Designing a Nanobody Against a Flavobacterium Helix-Turn-Helix Protein

The target was an HTH cro/C1-type domain-containing protein from an unclassified Flavobacterium.

Target sequence, possibly one domain of the protein: MNLFVGYKLKILRKNIGWTQERMSDQLFISQSAYARMENGQSQSWAGHIDNICKIFEIKPEALFKREEEIKSVETGHDEMTQNALLSVYQKIIKKYETQILELEQVIKDLKEDKQ

Starting nanobody, numbered sequentially along the chain: DVQLVESGGGVVQPGGSLRLSCVASGYSVSYLDVGWYRQAPGKEREKVAHILTNGATLYADSAKGRFTISRDESKNTVYLQMNSLRPEDTAAYYCRAYDGRGNPSYWGQGTLVTVSS

Co-folded model of the target and the binder:
Amino acid sequence: MNLFVGYKLKILRKNIGWTQERMSDQLFISQSAYARMENGQSQSWAGHIDNICKIFEIKPEALFKREEEIKSVETGHDEMTQNALLSVYQKIIKKYETQILELEQVIKDLKEDKQ
Amino acid sequence: DVQLVESGGGVVQPGGSLRLSCVASGYSVSYLDVGWYRQAPGKEREKVAHILTNGATLYADSAKGRFTISRDESKNTVYLQMNSLRPEDTAAYYCRAYDGRGNPSYWGQGTLVTVSS
């Protein structure tokens, strides 16, 4: 759970262009505490769900949904030239798809349901 | 080139109220994420409250229920309404803004709040 939520936080933060420092500042915590959330080394994100949802304009459920988060974020950004933006997004999507599949496999292995 | 000027500080008795103002110039407050910070003598600066461009308000635990952050776009100003003030609220109060364009944040020069009987 912590790895999954941490990964979601990282994607959400980067999509709005914030540094970890700025995110930690808005959550009233240290940068190192926030970095531990993103790295899956802390459950402290649970105490900040309301503020996280306010910052990213999401419902709490979105922190736990696996496959739809990336699509909704991309629909709001078109200020760059279309060709350059599409190329960047395609590379980012491919990288995150690979990371999501890898993390899903780790979660399934930890639950001992699949292998 | 965003400039921030705080005002509204002063001396007030415990239980009293003050309203701080942070007037922005050089950029519209509608596009700024603005926060209030405070620093008591001999202590580290602490985060108090933030208002984001999307309208969301965020509060430190020490401020919840007593302080309200708000924005008035017509005056290009962010306010911090402080109610039920306590001696531990005594500090220099600063506003800080992020313009969302990758620039470093902007700081005001501060306004002093003293809560004393």
């Amino acid at each position: 759970m912590n790895l999954f939520v941490g990964y979601k936080l990282k994607i959400l933060r980067k999509n709005i262009g914030w540094t970890q420092e700025r995110m930690s500042d808005q959550l009233f915590i240290s940068q190192s505490a926030y970095a531990r959330m993103e790295n899956g080394q802390s459950q402290s994100w649970a105490g900040h769900i309301d503020n996280i949802c306010k910052i990213f304009e999401i419902k709490p459920e979105a922190l736990f949904k696996r496959e739809e988060e990336i699509k909704s974020v991309e629909t709001g950004h078109d200020e760059m030239t279309q060709n350059a933006l599409l190329s960047v997004y395609q590379k980012i999507i491919k990288k995150y798809e690979t990371q999501i599949l890898e993390l899903e496999q780790v979660i399934k292995d930890l639950k001992e349901d699949k292998q | 080139d965003v400039q921030l000027v705080e005002s509204g500080g002063g001396v007030v008795q415990p239980g009293g109220s003050l309203r701080l103002s942070c007037v922005a110039s050089g950029y519209s407050v509608s596009y700024l994420d603005v926060g209030w910070y405070r620093q008591a003598p001999g202590k580290e600066r602490e985060k108090v409250a933030h208002i984001l461009t999307n309208g969301a308000t965020l509060y430190a635990d020490s401020a919840k229920g007593r302080f309200t952050i708000s924005r008035d776009e017509s005056k290009n100003t962010v306010y911090l309404q402080m109610n039920s003030l306590r001696p531990e609220d005594t500090a220099a109060y600063y506003c800080r803004a992020y313009d969302g364009r990758g620039n470093p944040s902007y700081w005001g020069q501060g306004t002093l709040v003293t809560v004393s009987s």

All structures and binding effects described here are computed predictions, and experiments might show something different.

Design 1. The swaps L58T and Y98N altered two contact residues of the nanobody. Leu58, in CDR2, had lain against the target's Gln26, Phe28, Asn51, Lys54 and Ile55, and Tyr98, in CDR3, against its Arg22. The design was a poorer predicted binder than the starting sequence, which remained the incumbent. No reliable complex emerged. Both replacements were smaller and polar, so lost packing was a plausible cause.

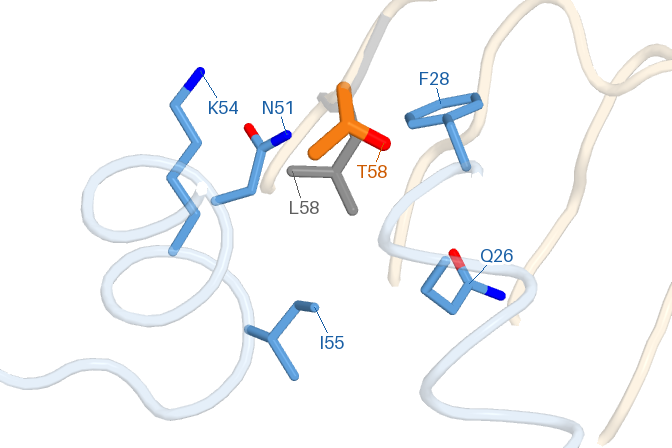
L58T beside target Gln26, Phe28, Asn51, Lys54 and Ile55, with the old side chain gray, the new one orange and the target's residues blue. These views use one predicted model apiece and draw its polar contacts as dashes; the text follows the consensus of the predictions, so the two can differ.

Design 2. D33Y, L52I and G100R changed one position in each CDR. Asp33 had formed a salt bridge with target Arg22, Leu52 had rested on target Ile55, and Gly100 had no consistent partner. Together the swaps were predicted to diminish binding. The binder could not be placed with confidence, perhaps because tyrosine lacks the negative charge that had paired with the arginine.

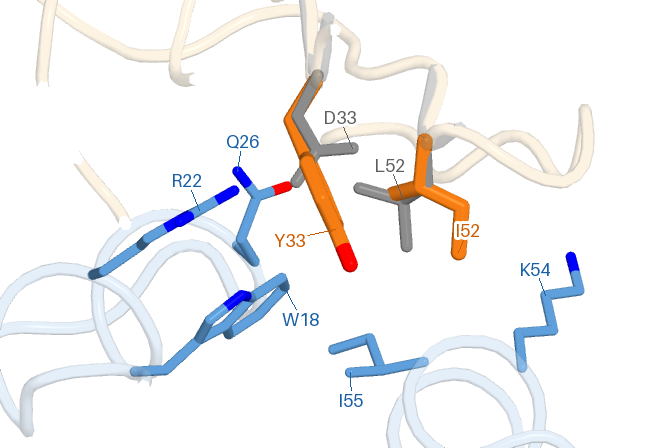
D33Y and L52I near target Trp18, Arg22 and Ile55.

Design 3. D33S, L58V and Y98T shortened three binder side chains: the two that met target Arg22 and the leucine beside target Phe28. By the score, the result was inferior to the incumbent. Its position on the target was uncertain. A charge pair and some packing surface had been removed at once, and either loss could have been responsible.

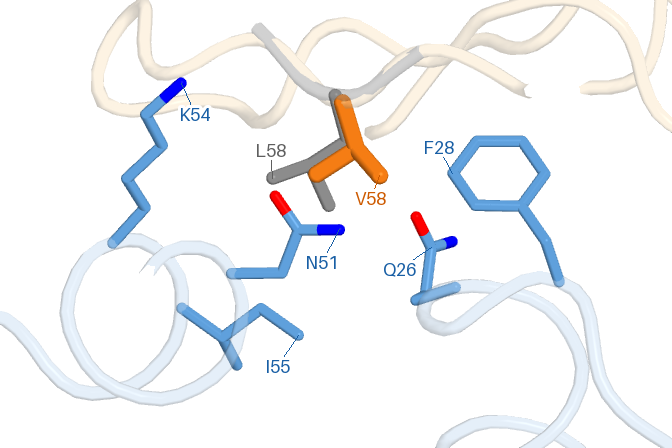
L58V among target Gln26, Phe28, Asn51, Lys54 and Ile55.

Design 4. D33L was combined with Y59R and G100Y. Asp33 had paired with target Arg22, Tyr59 of CDR2 had only grazed target Phe28, and Gly100 had made no lasting contact. This too was a poorer predicted binder, without a dependable docking arrangement. Leucine resembles aspartate in shape but cannot form a salt bridge, which may have mattered, although the other swaps could also have contributed.

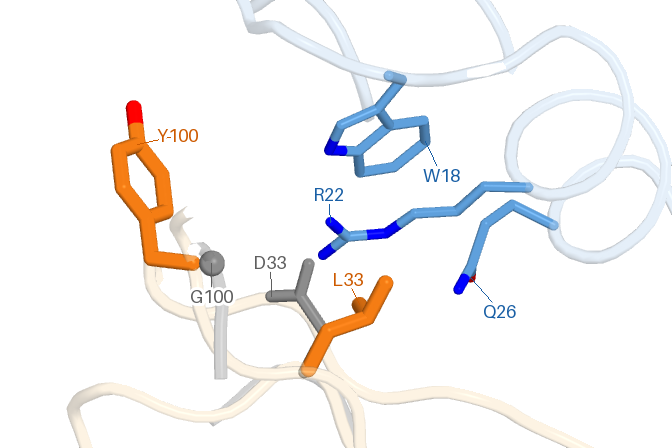
D33L and G100Y with target Trp18, Arg22 and Gln26.

Design 5. L58F put an aromatic ring in the patch around target Phe28 and Ile55, while P104V replaced a CDR3 proline that had no regular target contact. The pair was predicted to boost binding, and the design became the incumbent. Phe58 touched the same five residues as leucine, possibly filling the space more fully. Val104 stayed clear of the target, yet nearby Gly102 and Asn103 gained hydrogen bonds to target Arg22 and Gly17, so removing the proline may have let the loop settle differently. At target Asp25, the backbone hydrogen bond passed from binder His50 to Lys47. Neither swap could be credited alone.

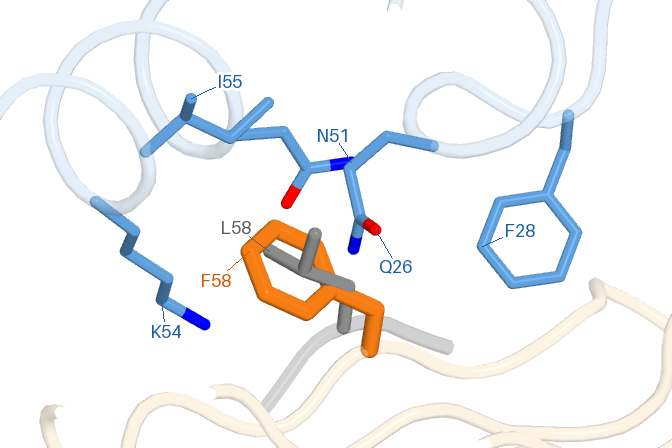
L58F against target Gln26, Phe28, Asn51, Lys54 and Ile55.

Design 6. The swaps were D33G, F58H and G100L. Asp33 had held target Arg22, Gly100 had brushed the same arginine, and Phe58 had covered the Phe28 patch. The design was far inferior by the score, and no credible complex was found. Glycine removed the charge, histidine made the ring smaller and more polar, and leucine may have crowded the arginine.

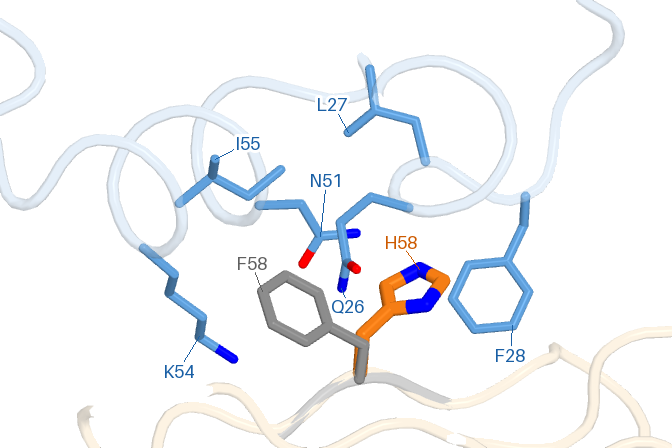
F58H near target Phe28, Asn51, Lys54 and Ile55.

Design 7. R96M and R101N replaced two CDR3 arginines. Arg96 had formed a salt bridge with target Asp25, whereas Arg101 had only skimmed target Ile16, Gly17, Trp18 and Arg22. The swaps were predicted to diminish binding. The binder shifted, leaving Met96 scarcely in contact with Asp25 and Asn101 against target Thr98, while binder Asn103 lost its hold on the target's Gly17–Thr19 loop. The broken salt bridge was the likelier cause, though it was not tested separately.

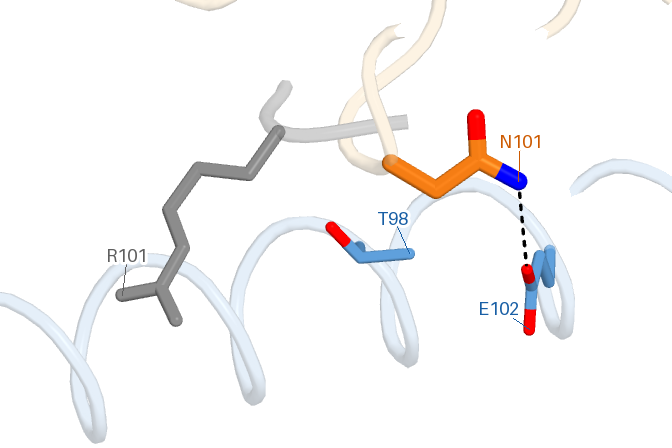
R101N with target Thr98 and Glu102.

Design 8. F58Y alone added a hydroxyl to the ring that lay on target Gln26, Phe28, Asn51, Lys54 and Ile55. The tyrosine version was a poorer predicted binder, so Phe58 stayed. The binder moved, and the ring lost Gln26 and Ile55. Binder Thr57 also lost its backbone hydrogen bond to target Lys54, and binder Asn54 its packing on target Glu57. The site seemed to have little room for a polar group at the ring's tip.

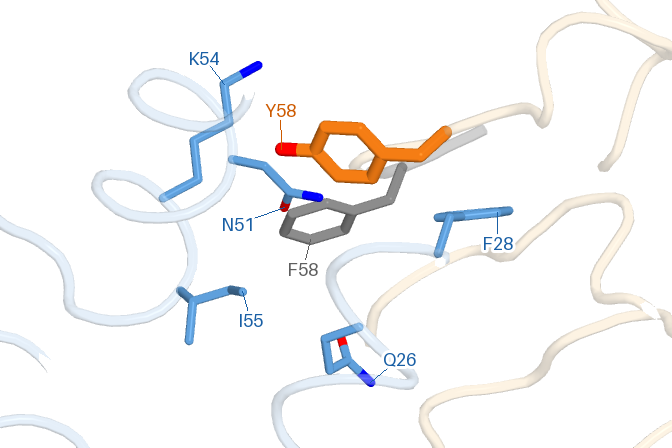
F58Y alongside target Gln26, Phe28, Asn51, Lys54 and Ile55.

Design 9. L52Q changed the leucine resting on target Ile55. It came with N103R, at a CDR3 asparagine that had hydrogen-bonded to target Gly17 and Thr19 and lain against Trp18 and Thr19. The score placed this design below the incumbent. Gln52 kept the packing and added a hydrogen bond to the Ile55 backbone, but Arg103 found no stable partner. The short amide probably suited the target's loop better than a long, charged side chain.

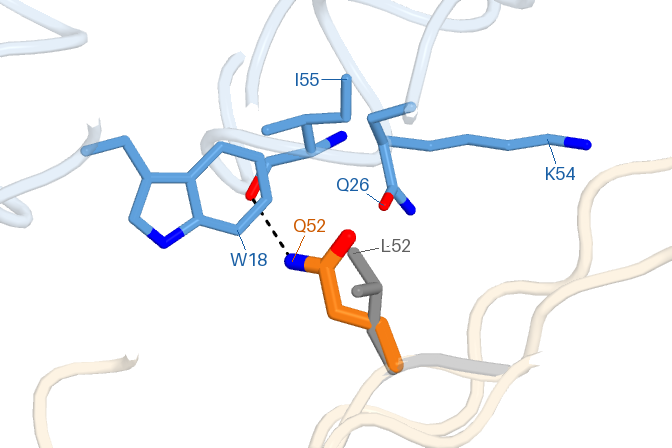
L52Q near target Trp18, Gln26, Lys54 and Ile55.

Design 10. F58I and Y59N replaced adjacent CDR2 rings, the first seated in the target's Phe28 patch and the second at its edge. A poorer predicted binder resulted. Ile58 reached target Phe28, Asn51 and Ile55 but no longer Gln26 or Lys54, and Asn59 remained peripheral. Target Asp25 gained a hydrogen bond from binder Tyr98 and lost one from Lys47. A branched side chain apparently covered this patch less well than a flat ring.

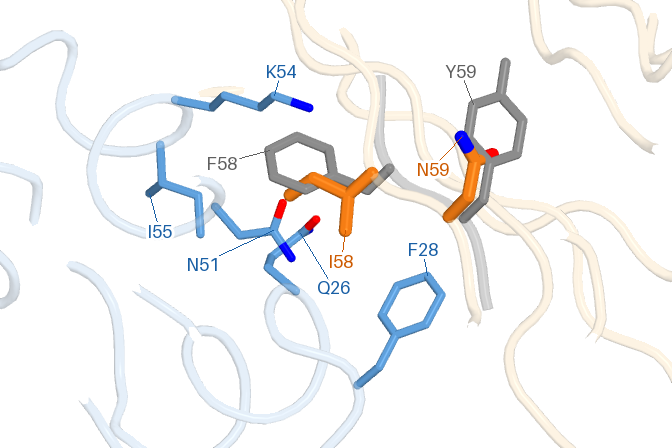
F58I and Y59N with target Gln26, Phe28, Asn51, Lys54 and Ile55.

Design 11. Y59W enlarged the ring that grazed target Phe28, and G102R added a side chain to the CDR3 glycine whose backbone bonded to target Arg22. The combination was predicted to diminish binding greatly, and it gave no trustworthy structure for the complex. A new positive charge beside Arg22 could have been repelled, or either bulky residue could have been hard to accommodate.

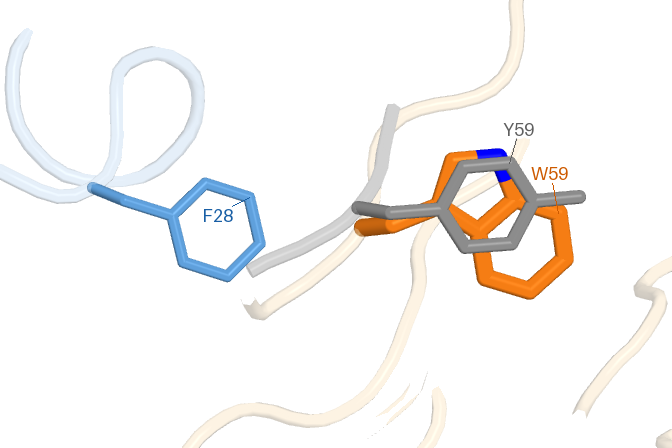
Y59W beside target Phe28.

Design 12. D33N turned the partner of target Arg22 into a neutral amide, and L52F enlarged the residue on target Ile55. This was a much poorer predicted binder, whose placement was unresolved. Asparagine preserves the size of aspartate, which suggested that the charge itself mattered. Crowding by Phe52 remained an alternative explanation.

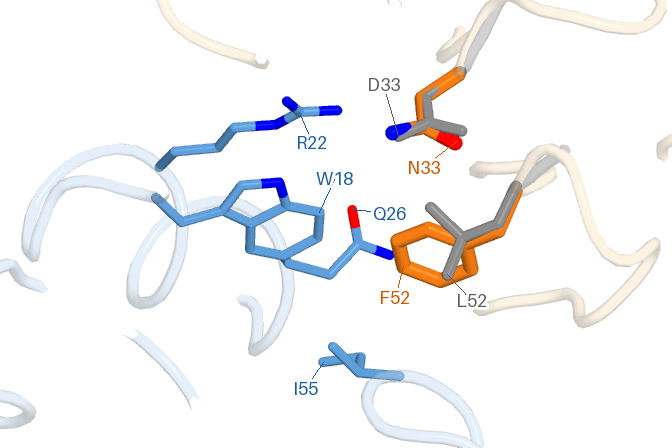
L52F and D33N near target Trp18, Arg22, Gln26 and Ile55.

Design 13. The single swap R101S shortened the CDR3 arginine that lightly touched target Ile16, Gly17, Trp18 and Arg22. The design was superior by the score and took over as incumbent. Ser101 still skimmed the first three residues but no longer Arg22. No new bond explained the gain, which may have come from removing a flexible positive side chain near another arginine.

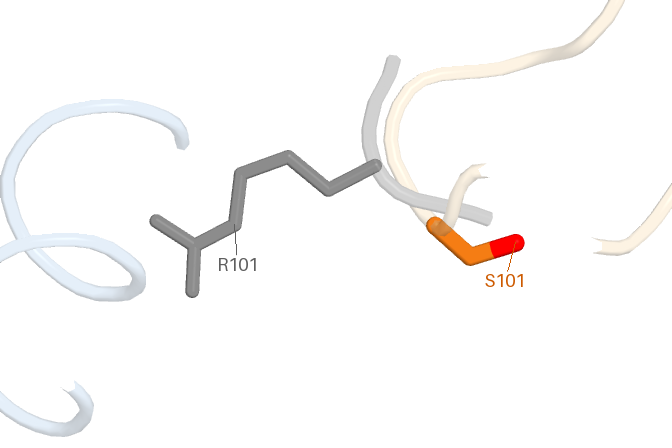
R101S, with no target residue close enough to be drawn.

Design 14. S30Y and G102Y introduced two tyrosines. Ser30, in CDR1, had no persistent contact, and Gly102 had bonded through its backbone to target Arg22. The swaps were predicted to diminish binding sharply, and the binder had no well-defined position. A large ring at 102 may not have fitted while CDR3 lay so close to Arg22.

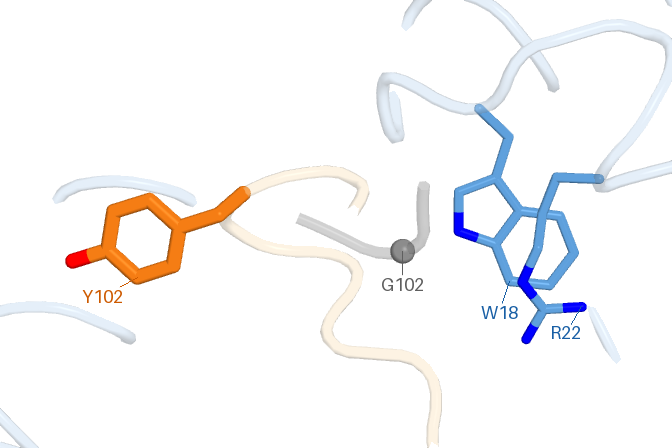
G102Y near target Trp18 and Arg22.

Design 15. S30Y and G102Y were made in the incumbent again, now with D99L. Like Ser30, Asp99 of CDR3 had lacked a steady partner, while Gly102 had bonded to target Arg22. This was a better predicted binder and became the incumbent. The nanobody shifted and engaged the target's C-terminal helix. Tyr30 packed on target Lys94 and made a backbone hydrogen bond to it, Leu99 lay on target Leu101, Glu102 and Gln105, and Tyr102 met target Gln105, Val106 and Asp109, hydrogen-bonding to the last. Binder Asp1 bonded to Gln105 but approached the like charges of target Asp109 and Glu112, and binder Asn103 gave up part of its loop contact. Only D99L separated this design from design 14, so it made the difference in this background. Leucine probably suited a surface where aspartate would have faced a hydrophobic residue and another acid.

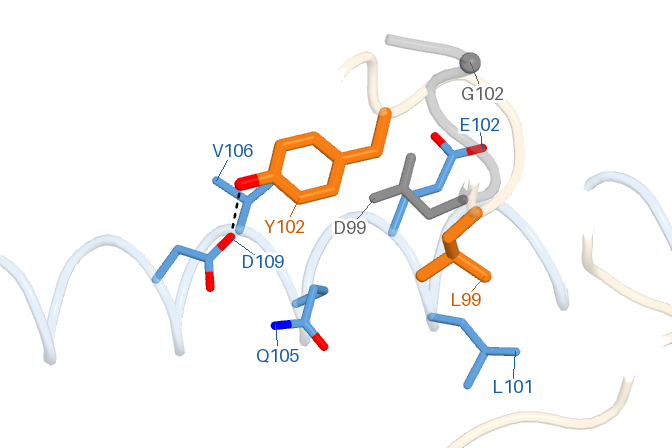
G102Y and D99L with target Leu101, Glu102, Gln105, Val106 and Asp109.

Design 16. T57E placed an acid at the CDR2 position whose backbone bonded to target Lys54. Predicted binding was essentially unchanged, and the incumbent was retained. The binder's new glutamate kept that hydrogen bond but formed no salt bridge with the lysine. A contact made through the backbone presumably depended little on the side chain.

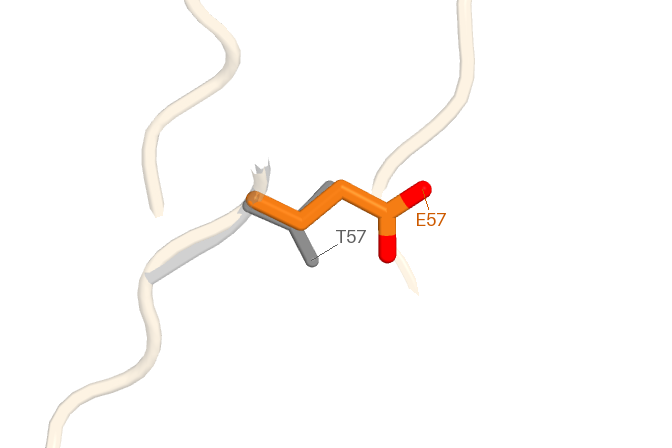
T57E, with no target residue near enough to be shown.

Design 17. Y59E exchanged the tyrosine at the edge of target Phe28 for a glutamate. The score was about level with the incumbent's, and Tyr59 was kept. Glu59 made similarly marginal contact. Tolerance of so different a side chain suggested that this position contributed little to the interface.

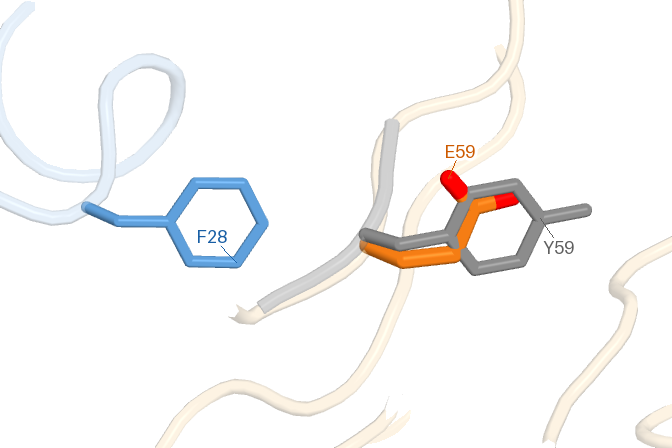
Y59E next to target Phe28.

Design 18. L99T put a smaller, polar residue where leucine had packed on target Leu101, Glu102 and Gln105. This one swap made a far poorer predicted binder and was discarded. Thr99 merely brushed target Thr98, and binder Asp1 and Tyr27 lost their hydrogen bonds to target Gln105. Binder Asn103 regained contacts with target Trp18 and Thr19, evidently without compensating. Leu99 thus appeared to anchor the contact with the helix.

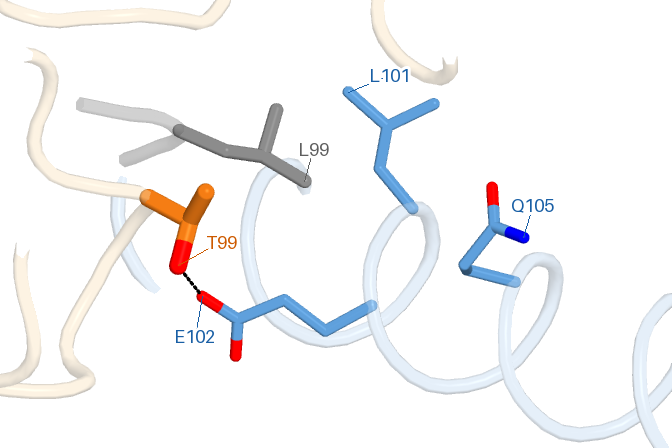
L99T beside target Leu101, Glu102 and Gln105.

Design 15 was the best overall, carrying S30Y, L58F, D99L, R101S, G102Y and P104V. It was a far better predicted binder than the starting nanobody, and its interface was modelled with confidence.

Final sequence: DVQLVESGGGVVQPGGSLRLSCVASGYSVYYLDVGWYRQAPGKEREKVAHILTNGATFYADSAKGRFTISRDESKNTVYLQMNSLRPEDTAAYYCRAYLGSYNVSYWGQGTLVTVSS

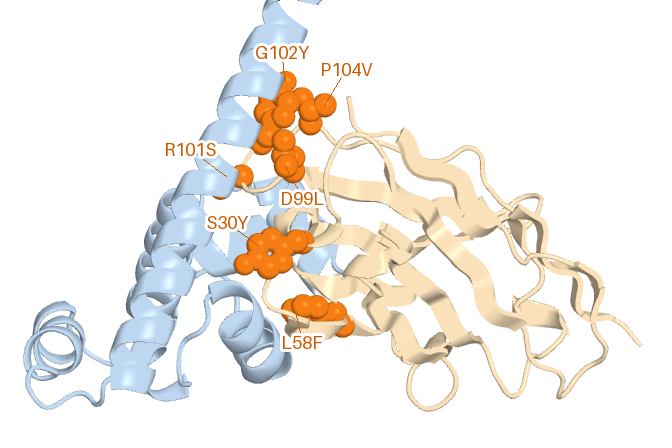
The final complex, with the target pale blue, the binder pale orange and the side chains that differ from the start shown as orange spheres.

The predictions favor a binder that holds three parts of this target. The first is the helix bearing Arg22 and Asp25, which calls for complementary charges: binder Asp33 for the arginine, supported by Tyr98, and binder Arg96 and Lys47 for the aspartate. Every design that replaced Asp33 or Arg96 fared worse, although each carried other swaps too. Beside this helix, binder Asn103 suits the target's Gly17–Thr19 loop.

The second is the patch formed by target Phe28, Asn51, Lys54 and Ile55. The predictions favor a nonpolar ring at binder position 58, with Leu52 alongside. Even one added hydroxyl at 58 was unfavorable, whereas neighboring positions 57 and 59 each tolerated glutamate.

The third is the target's C-terminal helix, from Lys94 to Asp109. Here the predictions favor hydrophobic Leu99, with binder tyrosines at 27, 30, 31 and 102 supplying packing and hydrogen bonds, and a small serine in place of arginine at 101. They argue against breaking the salt bridges, placing smaller polar residues at 58 or 99, or adding the tyrosines at 30 and 102 without the leucine at 99.